Our target is a PadR N-terminal domain-containing transcription regulator from Amycolatopsis.

Target sequence: MRSTREMRKLAAVLLAGTAEARFYGDDLRRATHVHRRRLYPLLTLLLERGWLTDGWDGPAPAEPKRYFVLTDVGRRELARP

Starting antibody Fv, with heavy (HC) and light (LC) chains each numbered sequentially: VH: EVKLEESGGGLVQPGGSLKLSCAASGFTISDYSMSWVRQTPDKRLELVAATFGDRGTIYYPDSVKGRFTISRDRAKNTLYLQMSSLKSEDTAMYYCTRGSRTRPSYFAYWGQGTLVTVSA VL: DIVMTQSQKFMSTSVGDRVTVTCKASQNVYMFLAWYQQKPGQSPKGLIYSATYRLSGVPDRFIGSGSGTDFTLTISNVQSGDLAEYFCQQSFTPPFTFGAGTKLELK

Predicted complex (target, then binder):
């Protein structure tokens, strides 16, 4: 199924990072090859499950940039076979 | 219990300056994204300053950039908005807001507001 | 900037009715959409985040729906205490812009 395959691609990228890795939307799009229109609903689902958190950062004076962090719960759940 | 109490509003002339305060209790101010949101007399809401995340990334919209400065005092657990070069279009109720820990761009808690009137 | 449009400025309703407040974003904001309630003389209060998720203490008669550009807040079984102005707000990208509001009046 396309959404299951896309979720697996996203999970693989998220699991490859360290516990404190910050993932940016454009980087996730490029790494997963999932279009934004399909990627962001998946990210929202993970946010609502508490498997991701988000925040904002960026080098001054640039506009703030959204990032995502995989939670301990999210790492365990996404690693399940 | 989360509380946000704004103060420092008042009547100022165009070109004037004013410093707003927001005393926070029930949480540590440096742990959360904090913002100032204003409501103009026609009831429209606008974000005018924000500090995001644990690193304090600062954002201002173009309408106030260079005129407004957001800051925190950790010892007093207080958020500030320094306003300068005030214009009539800055007339509004100014609210202090706190984001949630995981969703900083959602304005989860609001204070009672402090009124700023810029009039000749 | 993403423009949030609430085309209904005023809505009149009666206790027990169902009312639907609409909000349209000028660009795709996915599910990064919040709803706020402001009662007369009070500050705004959060109702819904992530388009559909009620905050704690918000009655289940407040139902958020939509994604992308088109969003609704439905209030079923309207109560006299629901007399307020309702604002949508996108949280996808700064500036986190608000709709102009929809004022619900109870008859």

Every structure here, and every verdict on whether binding rises, falls or holds steady, comes from computation rather than measurement.

## Round 1

We begin with HC S105G and LC Y53F. The serine, in CDR-H3, only grazes target W56 and R66, while the tyrosine, in CDR-L2, rests against target E48.

Predicted binding is weaker, so the starting antibody remains our working design. LC F53 still meets E48, but the glycine has no lasting contact, and HC F52 loses touch with target P64. Glycine may loosen the loop, though we cannot separate the two substitutions.

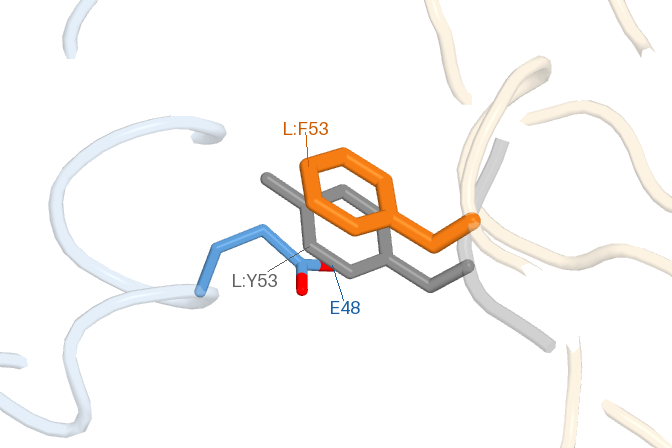
LC Y53F beside target E48, with the old side chain gray, the new one orange and target residues blue. Here and below, any dashes link polar atoms that lie close in one sampled model; a bond that most other predictions lack is treated as absent in the text.

## Round 2

Now take HC S105Q, LC F32L and LC F92Y. The serine is at the edge of contact, LC F32 lies against target Y40, L47 and R66, and LC F92 touches Y40 while its backbone hydrogen bonds to R66.

This variant is predicted to bind far more weakly, and we drop it. It has no reliable placement on the target, so we cannot read new contacts. Perhaps leucine cannot replace a flat ring beside Y40 and R66.

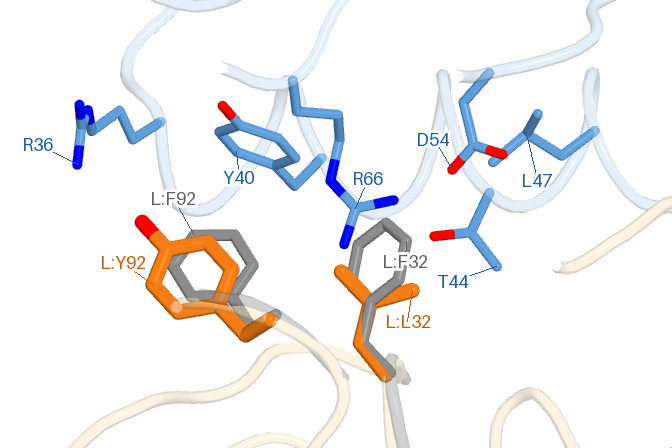
LC F32L and F92Y near target Y40, L47 and R66.

## Round 3

HC T102P changes a CDR-H3 residue touching target T53. With it come LC Y49W, at a framework position brushing target E48, and LC S50Y, at a serine that hydrogen bonds to E48.

Predicted binding becomes much weaker, and the working design stands. The complex is too uncertain to interpret, but larger rings could crowd E48, and proline could distort the HC loop.

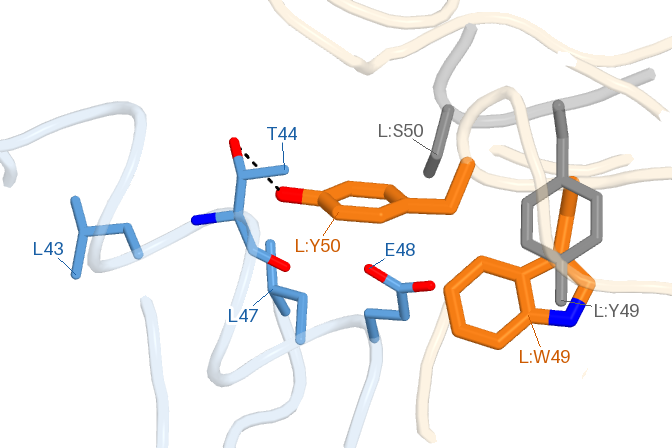
LC S50Y and Y49W around target T44, L47 and E48.

## Round 4

Here the pair is LC Y53W and LC F96I. The tyrosine contacts target E48, and the phenylalanine, in CDR-L3, leans on target W56.

We set this pair aside, because predicted binding is far weaker. No dependable binding arrangement emerges. Isoleucine gives up an aromatic partner for W56, which may matter, as may the added bulk beside E48.

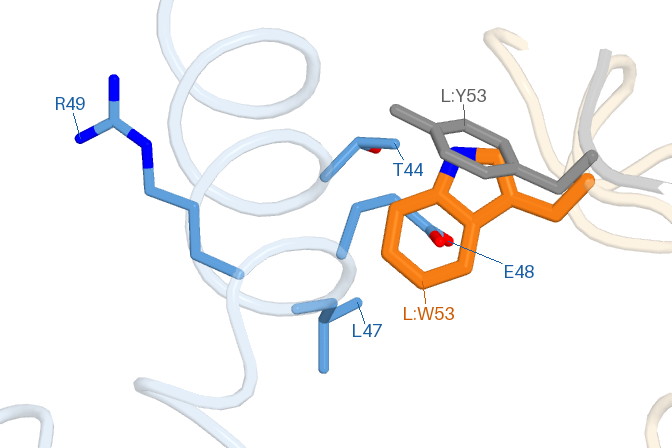
LC Y53W near target L47, E48 and R49.

## Round 5

We try HC Y59S, HC T102S and LC Y30V. The original residues touch, respectively, target P64, target T53, and target R36 and Y40.

The prediction is for much weaker binding, so none is kept. The model cannot place the antibody with assurance. Each substitution shrinks a contacting side chain, so lost surface on several fronts is a reasonable guess.

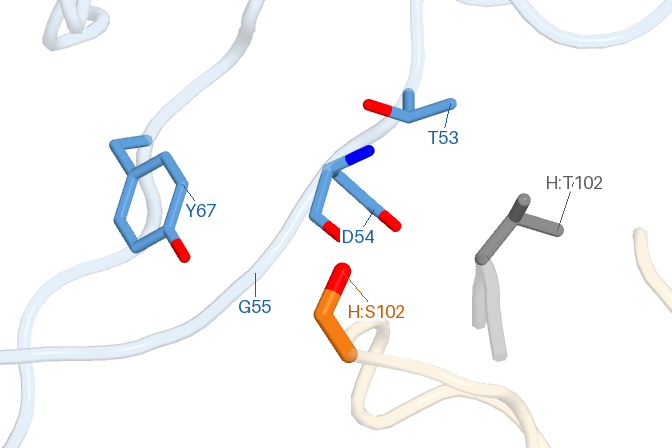
HC T102S beside target T53, D54 and G55.

## Round 6

This round combines HC T57I, LC F32L and LC S91T. HC T57, in CDR-H2, meets target D57 and P64. LC F32 sits against target Y40, L47 and R66, and the backbone of LC S91 hydrogen bonds to R66.

Far weaker binding is predicted, and we stay with the working design. Without a trustworthy complex, the cause is open. F32L recurs from round 2, which makes it a suspect, although it has company both times.

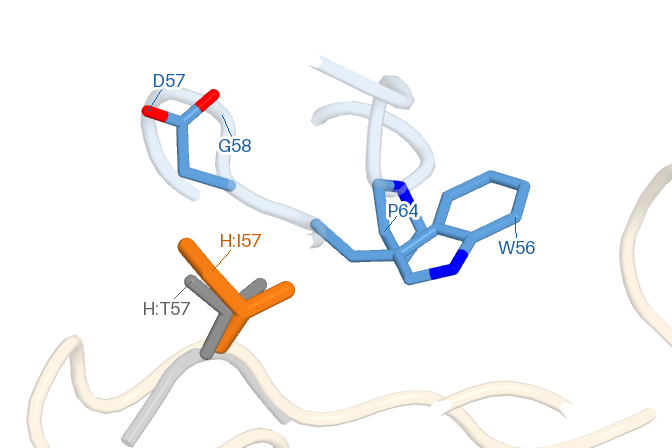
HC T57I next to target W56, D57 and P64.

## Round 7

Consider LC Y30N with LC S50I. The tyrosine, in CDR-L1, covers target R36 and Y40, and the serine hydrogen bonds to target E48.

Predicted binding comes out much weaker, and both are discarded. The new contacts are unresolved. Chemically, asparagine offers less surface than a ring, and isoleucine has no hydroxyl for a carboxylate, so either could be costly.

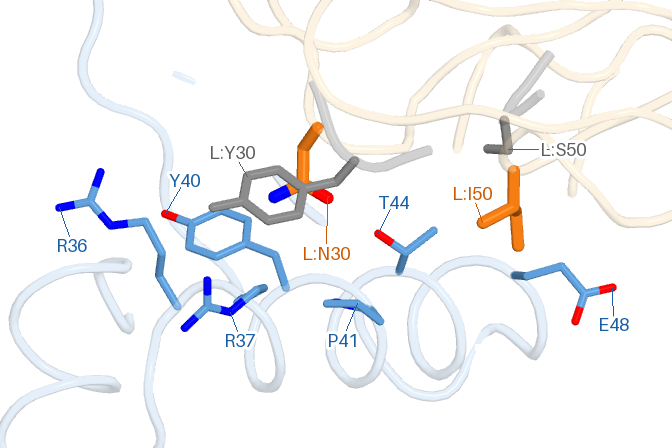
LC Y30N and S50I with target R36, Y40 and E48.

## Round 8

Next come HC R103Y, LC Y53F and LC S91R. The arginine touches target L47, hydrogen bonds to its backbone and forms a salt bridge with target E48. LC Y53 also meets E48, and LC S91 bonds through its backbone to target R66.

The working design stays, since the variant's predicted binding is far weaker. Its position on the target is uncertain. We remove a positive charge from beside E48 and introduce one near R66, and both moves could be unfavorable.

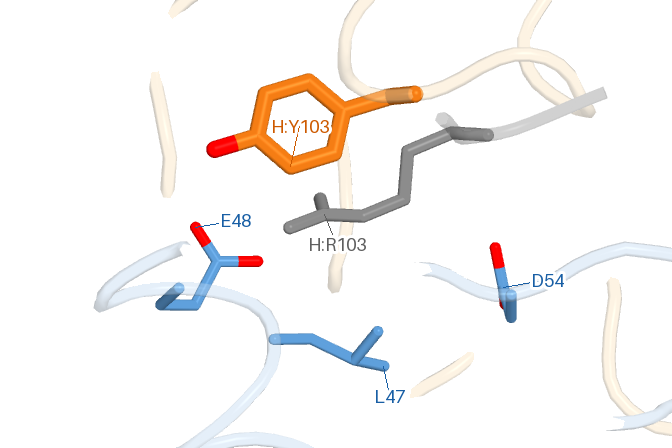
HC R103Y near target L47, E48 and D54.

## Round 9

HC F52W and LC F96Y enlarge rings that both touch target W56. HC F52 also reaches target P64.

Predicted binding is again much weaker, and we keep neither. The model settles on no clear complex. Both residues remain aromatic, so the fit around W56 may depend on precise shape as well as ring character.

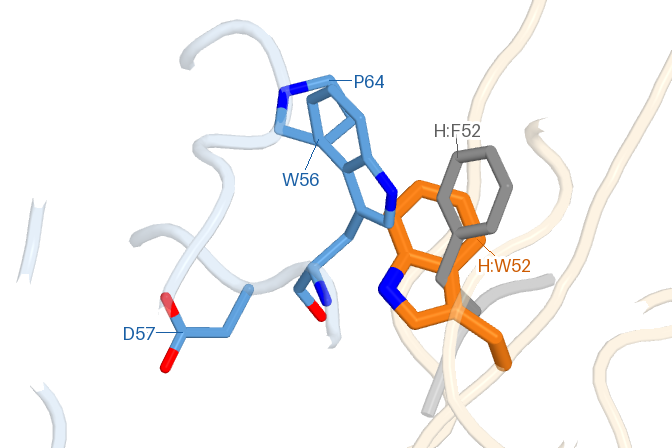
HC F52W alongside target W56, D57 and P64.

## Round 10

We now make HC F52I, HC R103Y and LC F32Y. HC F52 contacts target W56 and P64, HC R103 engages target L47 and E48, and LC F32 meets target Y40, L47 and R66.

With far weaker predicted binding, this set is also left behind. There is no credible structure to explain why. Possible costs include the ring lost beside W56, the missing salt bridge to E48 and an added hydroxyl at LC position 32.

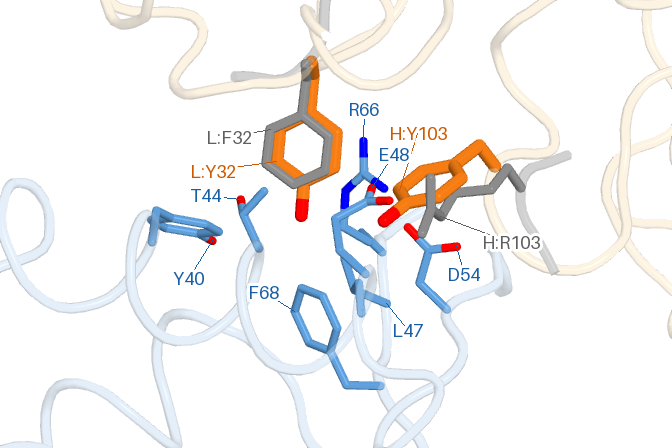
LC F32Y and HC R103Y among target Y40, L47, E48 and R66.

## Round 11

The substitutions are HC T57V, HC Y106R and LC P94L. The threonine touches target D57 and P64, the CDR-H3 tyrosine has no steady partner on the target, and the CDR-L3 proline contacts target W56.

Predicted binding is far stronger, and this becomes the working design. HC R106 forms a salt bridge with target E48. LC L94 keeps W56 and also reaches P64, while HC V57 retains the threonine's contacts. Meanwhile HC F52 loses P64, and HC D54 loses its salt bridge to target R22.

The new charge pair and added nonpolar contact plausibly outweigh those losses, but the credit belongs to the set.

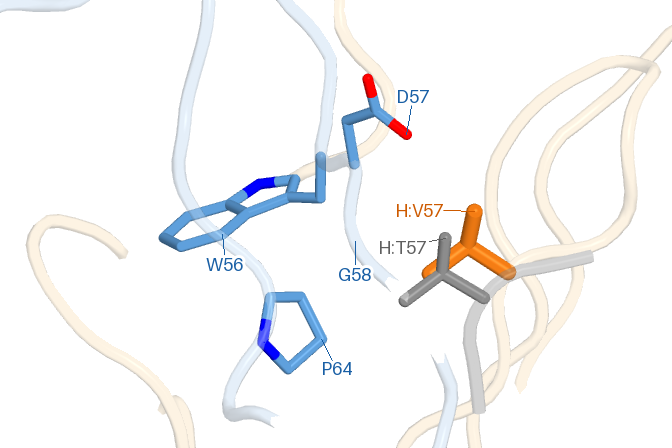
HC T57V beside target W56, D57 and P64.

## Round 12

On that background, we try HC V57I, LC F32Y and LC F96L. The valine touches target D57 and P64, LC F32 contacts target Y40, L47 and R66, and LC F96 lies against target W56.

These changes make predicted binding much weaker, so the round 11 design stays. No convincing complex forms in the model. They look conservative, yet each alters a position already changed in variants with much weaker predictions, which hints at tight shape requirements.

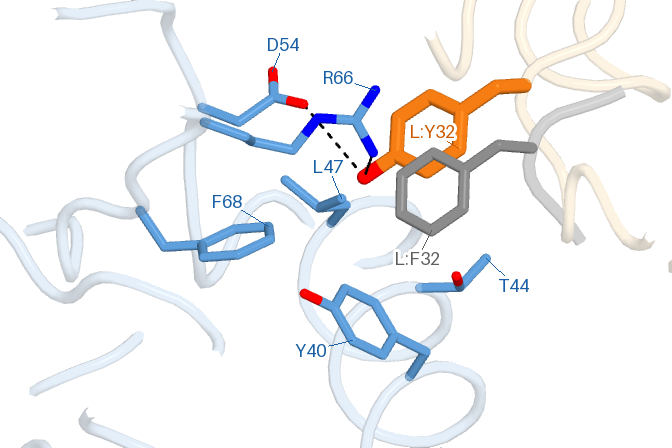
LC F32Y near target Y40, L47 and R66.

## Round 13

We pair HC T102Y with LC Y53F. The threonine contacts target T53, on a strand, and the tyrosine contacts target E48.

Stronger binding is predicted, and both join the working design. HC Y102 still touches T53 and adds a backbone-to-backbone hydrogen bond with target D54. LC F53 keeps its E48 contact.

Tyrosine may seat the loop better against the strand, since the new bond does not use its side chain. Y53F has now accompanied both weaker and stronger predictions, so its own effect is unclear.

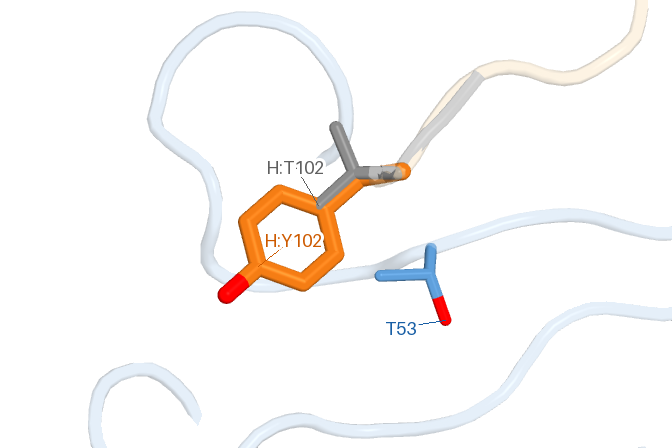
HC T102Y against target T53.

## Round 14

Now we change neighbors in CDR-H3 with HC R103S and HC P104S. In the working design, the arginine touches target L47 and forms salt bridges with target E48 and D54, but also sits near the like charge of target R66. The proline rests on target D54 and G55.

Predicted binding grows stronger, and we carry both serines forward. Each hydrogen bonds to D54, with HC S104 involving its own backbone and the target's. HC S105 now bonds to D54 too, HC Y102 reaches target G50, and HC V57 reaches target W56. HC R55 no longer sits near the like charge of target R22.

Why might giving up salt bridges pay? Replacing proline frees a backbone NH, small hydroxyl side chains can gather around an aspartate, and repulsion from R66 is likely relieved. HC R106 also remains to pair with E48.

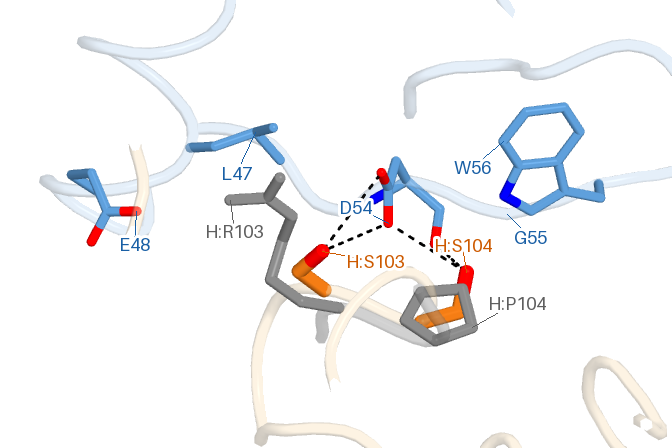
HC R103S and P104S around target E48, D54 and G55.

## Round 15

HC S103R, HC S104P and LC L94P restore starting residues. The serines hydrogen bond to target D54, and the leucine touches target W56 and P64.

Predicted binding is far weaker, so the round 14 design stays. The arginine regains target L47 and E48, but the hydrogen bonds from HC positions 103 to 105 to D54 vanish. LC P94 and HC V57 both miss P64, and HC R55 returns to the vicinity of target R22.

This variant is the round 13 design with only LC position 94 changed. The drop seems larger than the gain in round 14, suggesting that the leucine contributes alongside the serines.

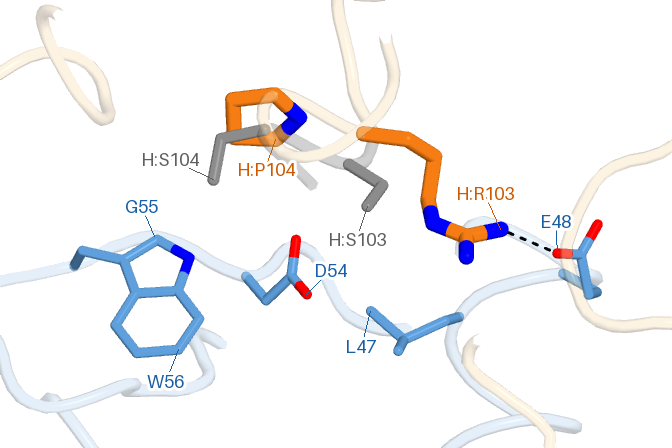
HC S103R and S104P near target L47, E48 and D54.

## Round 16

We turn to LC F92I and LC L94W. The phenylalanine touches target Y40 and bonds through its backbone to target R66. The leucine spans target W56 and P64.

The result is weaker predicted binding, and neither is adopted. LC I92 preserves the old contacts, but LC W94 keeps only P64. HC V57 loses target W56, D57 and P64, while HC R55 gains a salt bridge to D57 but approaches target R22. The bulky tryptophan may be displacing CDR-H2, although the isoleucine could share responsibility.

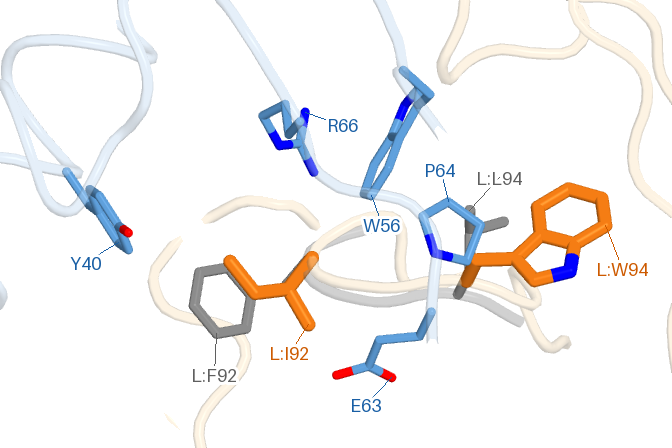
LC F92I and L94W with target Y40, W56, P64 and R66.

## What the predictions favor

The best design is the one from round 14, with a confidently modelled interface and far stronger predicted binding than the start. It carries HC T57V, T102Y, R103S, P104S and Y106R, plus LC Y53F and P94L.

Final sequence: VH: EVKLEESGGGLVQPGGSLKLSCAASGFTISDYSMSWVRQTPDKRLELVAATFGDRGVIYYPDSVKGRFTISRDRAKNTLYLQMSSLKSEDTAMYYCTRGSRYSSSRFAYWGQGTLVTVSA VL: DIVMTQSQKFMSTSVGDRVTVTCKASQNVYMFLAWYQQKPGQSPKGLIYSATFRLSGVPDRFIGSGSGTDFTLTISNVQSGDLAEYFCQQSFTLPFTFGAGTKLELK

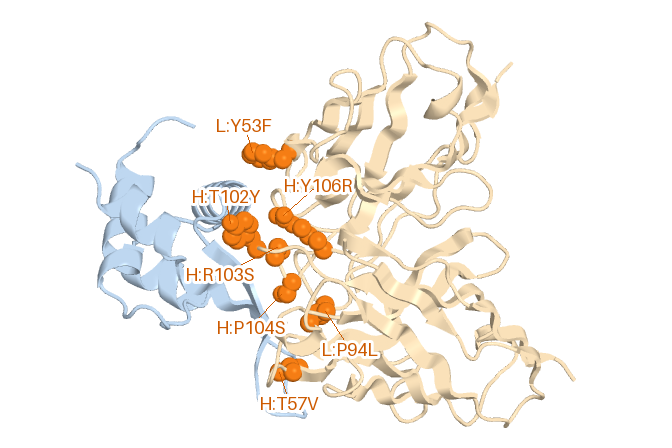
The whole final complex, with the target pale blue, the binder pale orange and side chains that differ from the start as orange spheres.

At target D54, the predictions favor small hydrogen-bonding residues and an available backbone. HC S103, S104 and S105 supply these, while HC Y102 lies along target T53. At target E48, they favor a positive charge from HC R106 and a small hydroxyl from LC S50.

Target W56 and P64 suit closely fitted, largely nonpolar side chains: valine at HC 57, leucine at LC 94, and the rings of HC F52, HC Y59 and LC F96. Around target Y40 and R66, the favored arrangement keeps LC Y30, F32 and F92, along with backbone hydrogen bonds from LC positions 91 and 92 to R66.

The predictions argue against resizing the rings at HC 52, LC 32 and LC 96, adding bulk at LC 50, returning proline to HC 104, or putting positive charge near R66. Because substitutions always came in groups, these preferences are inferences rather than rules for single residues.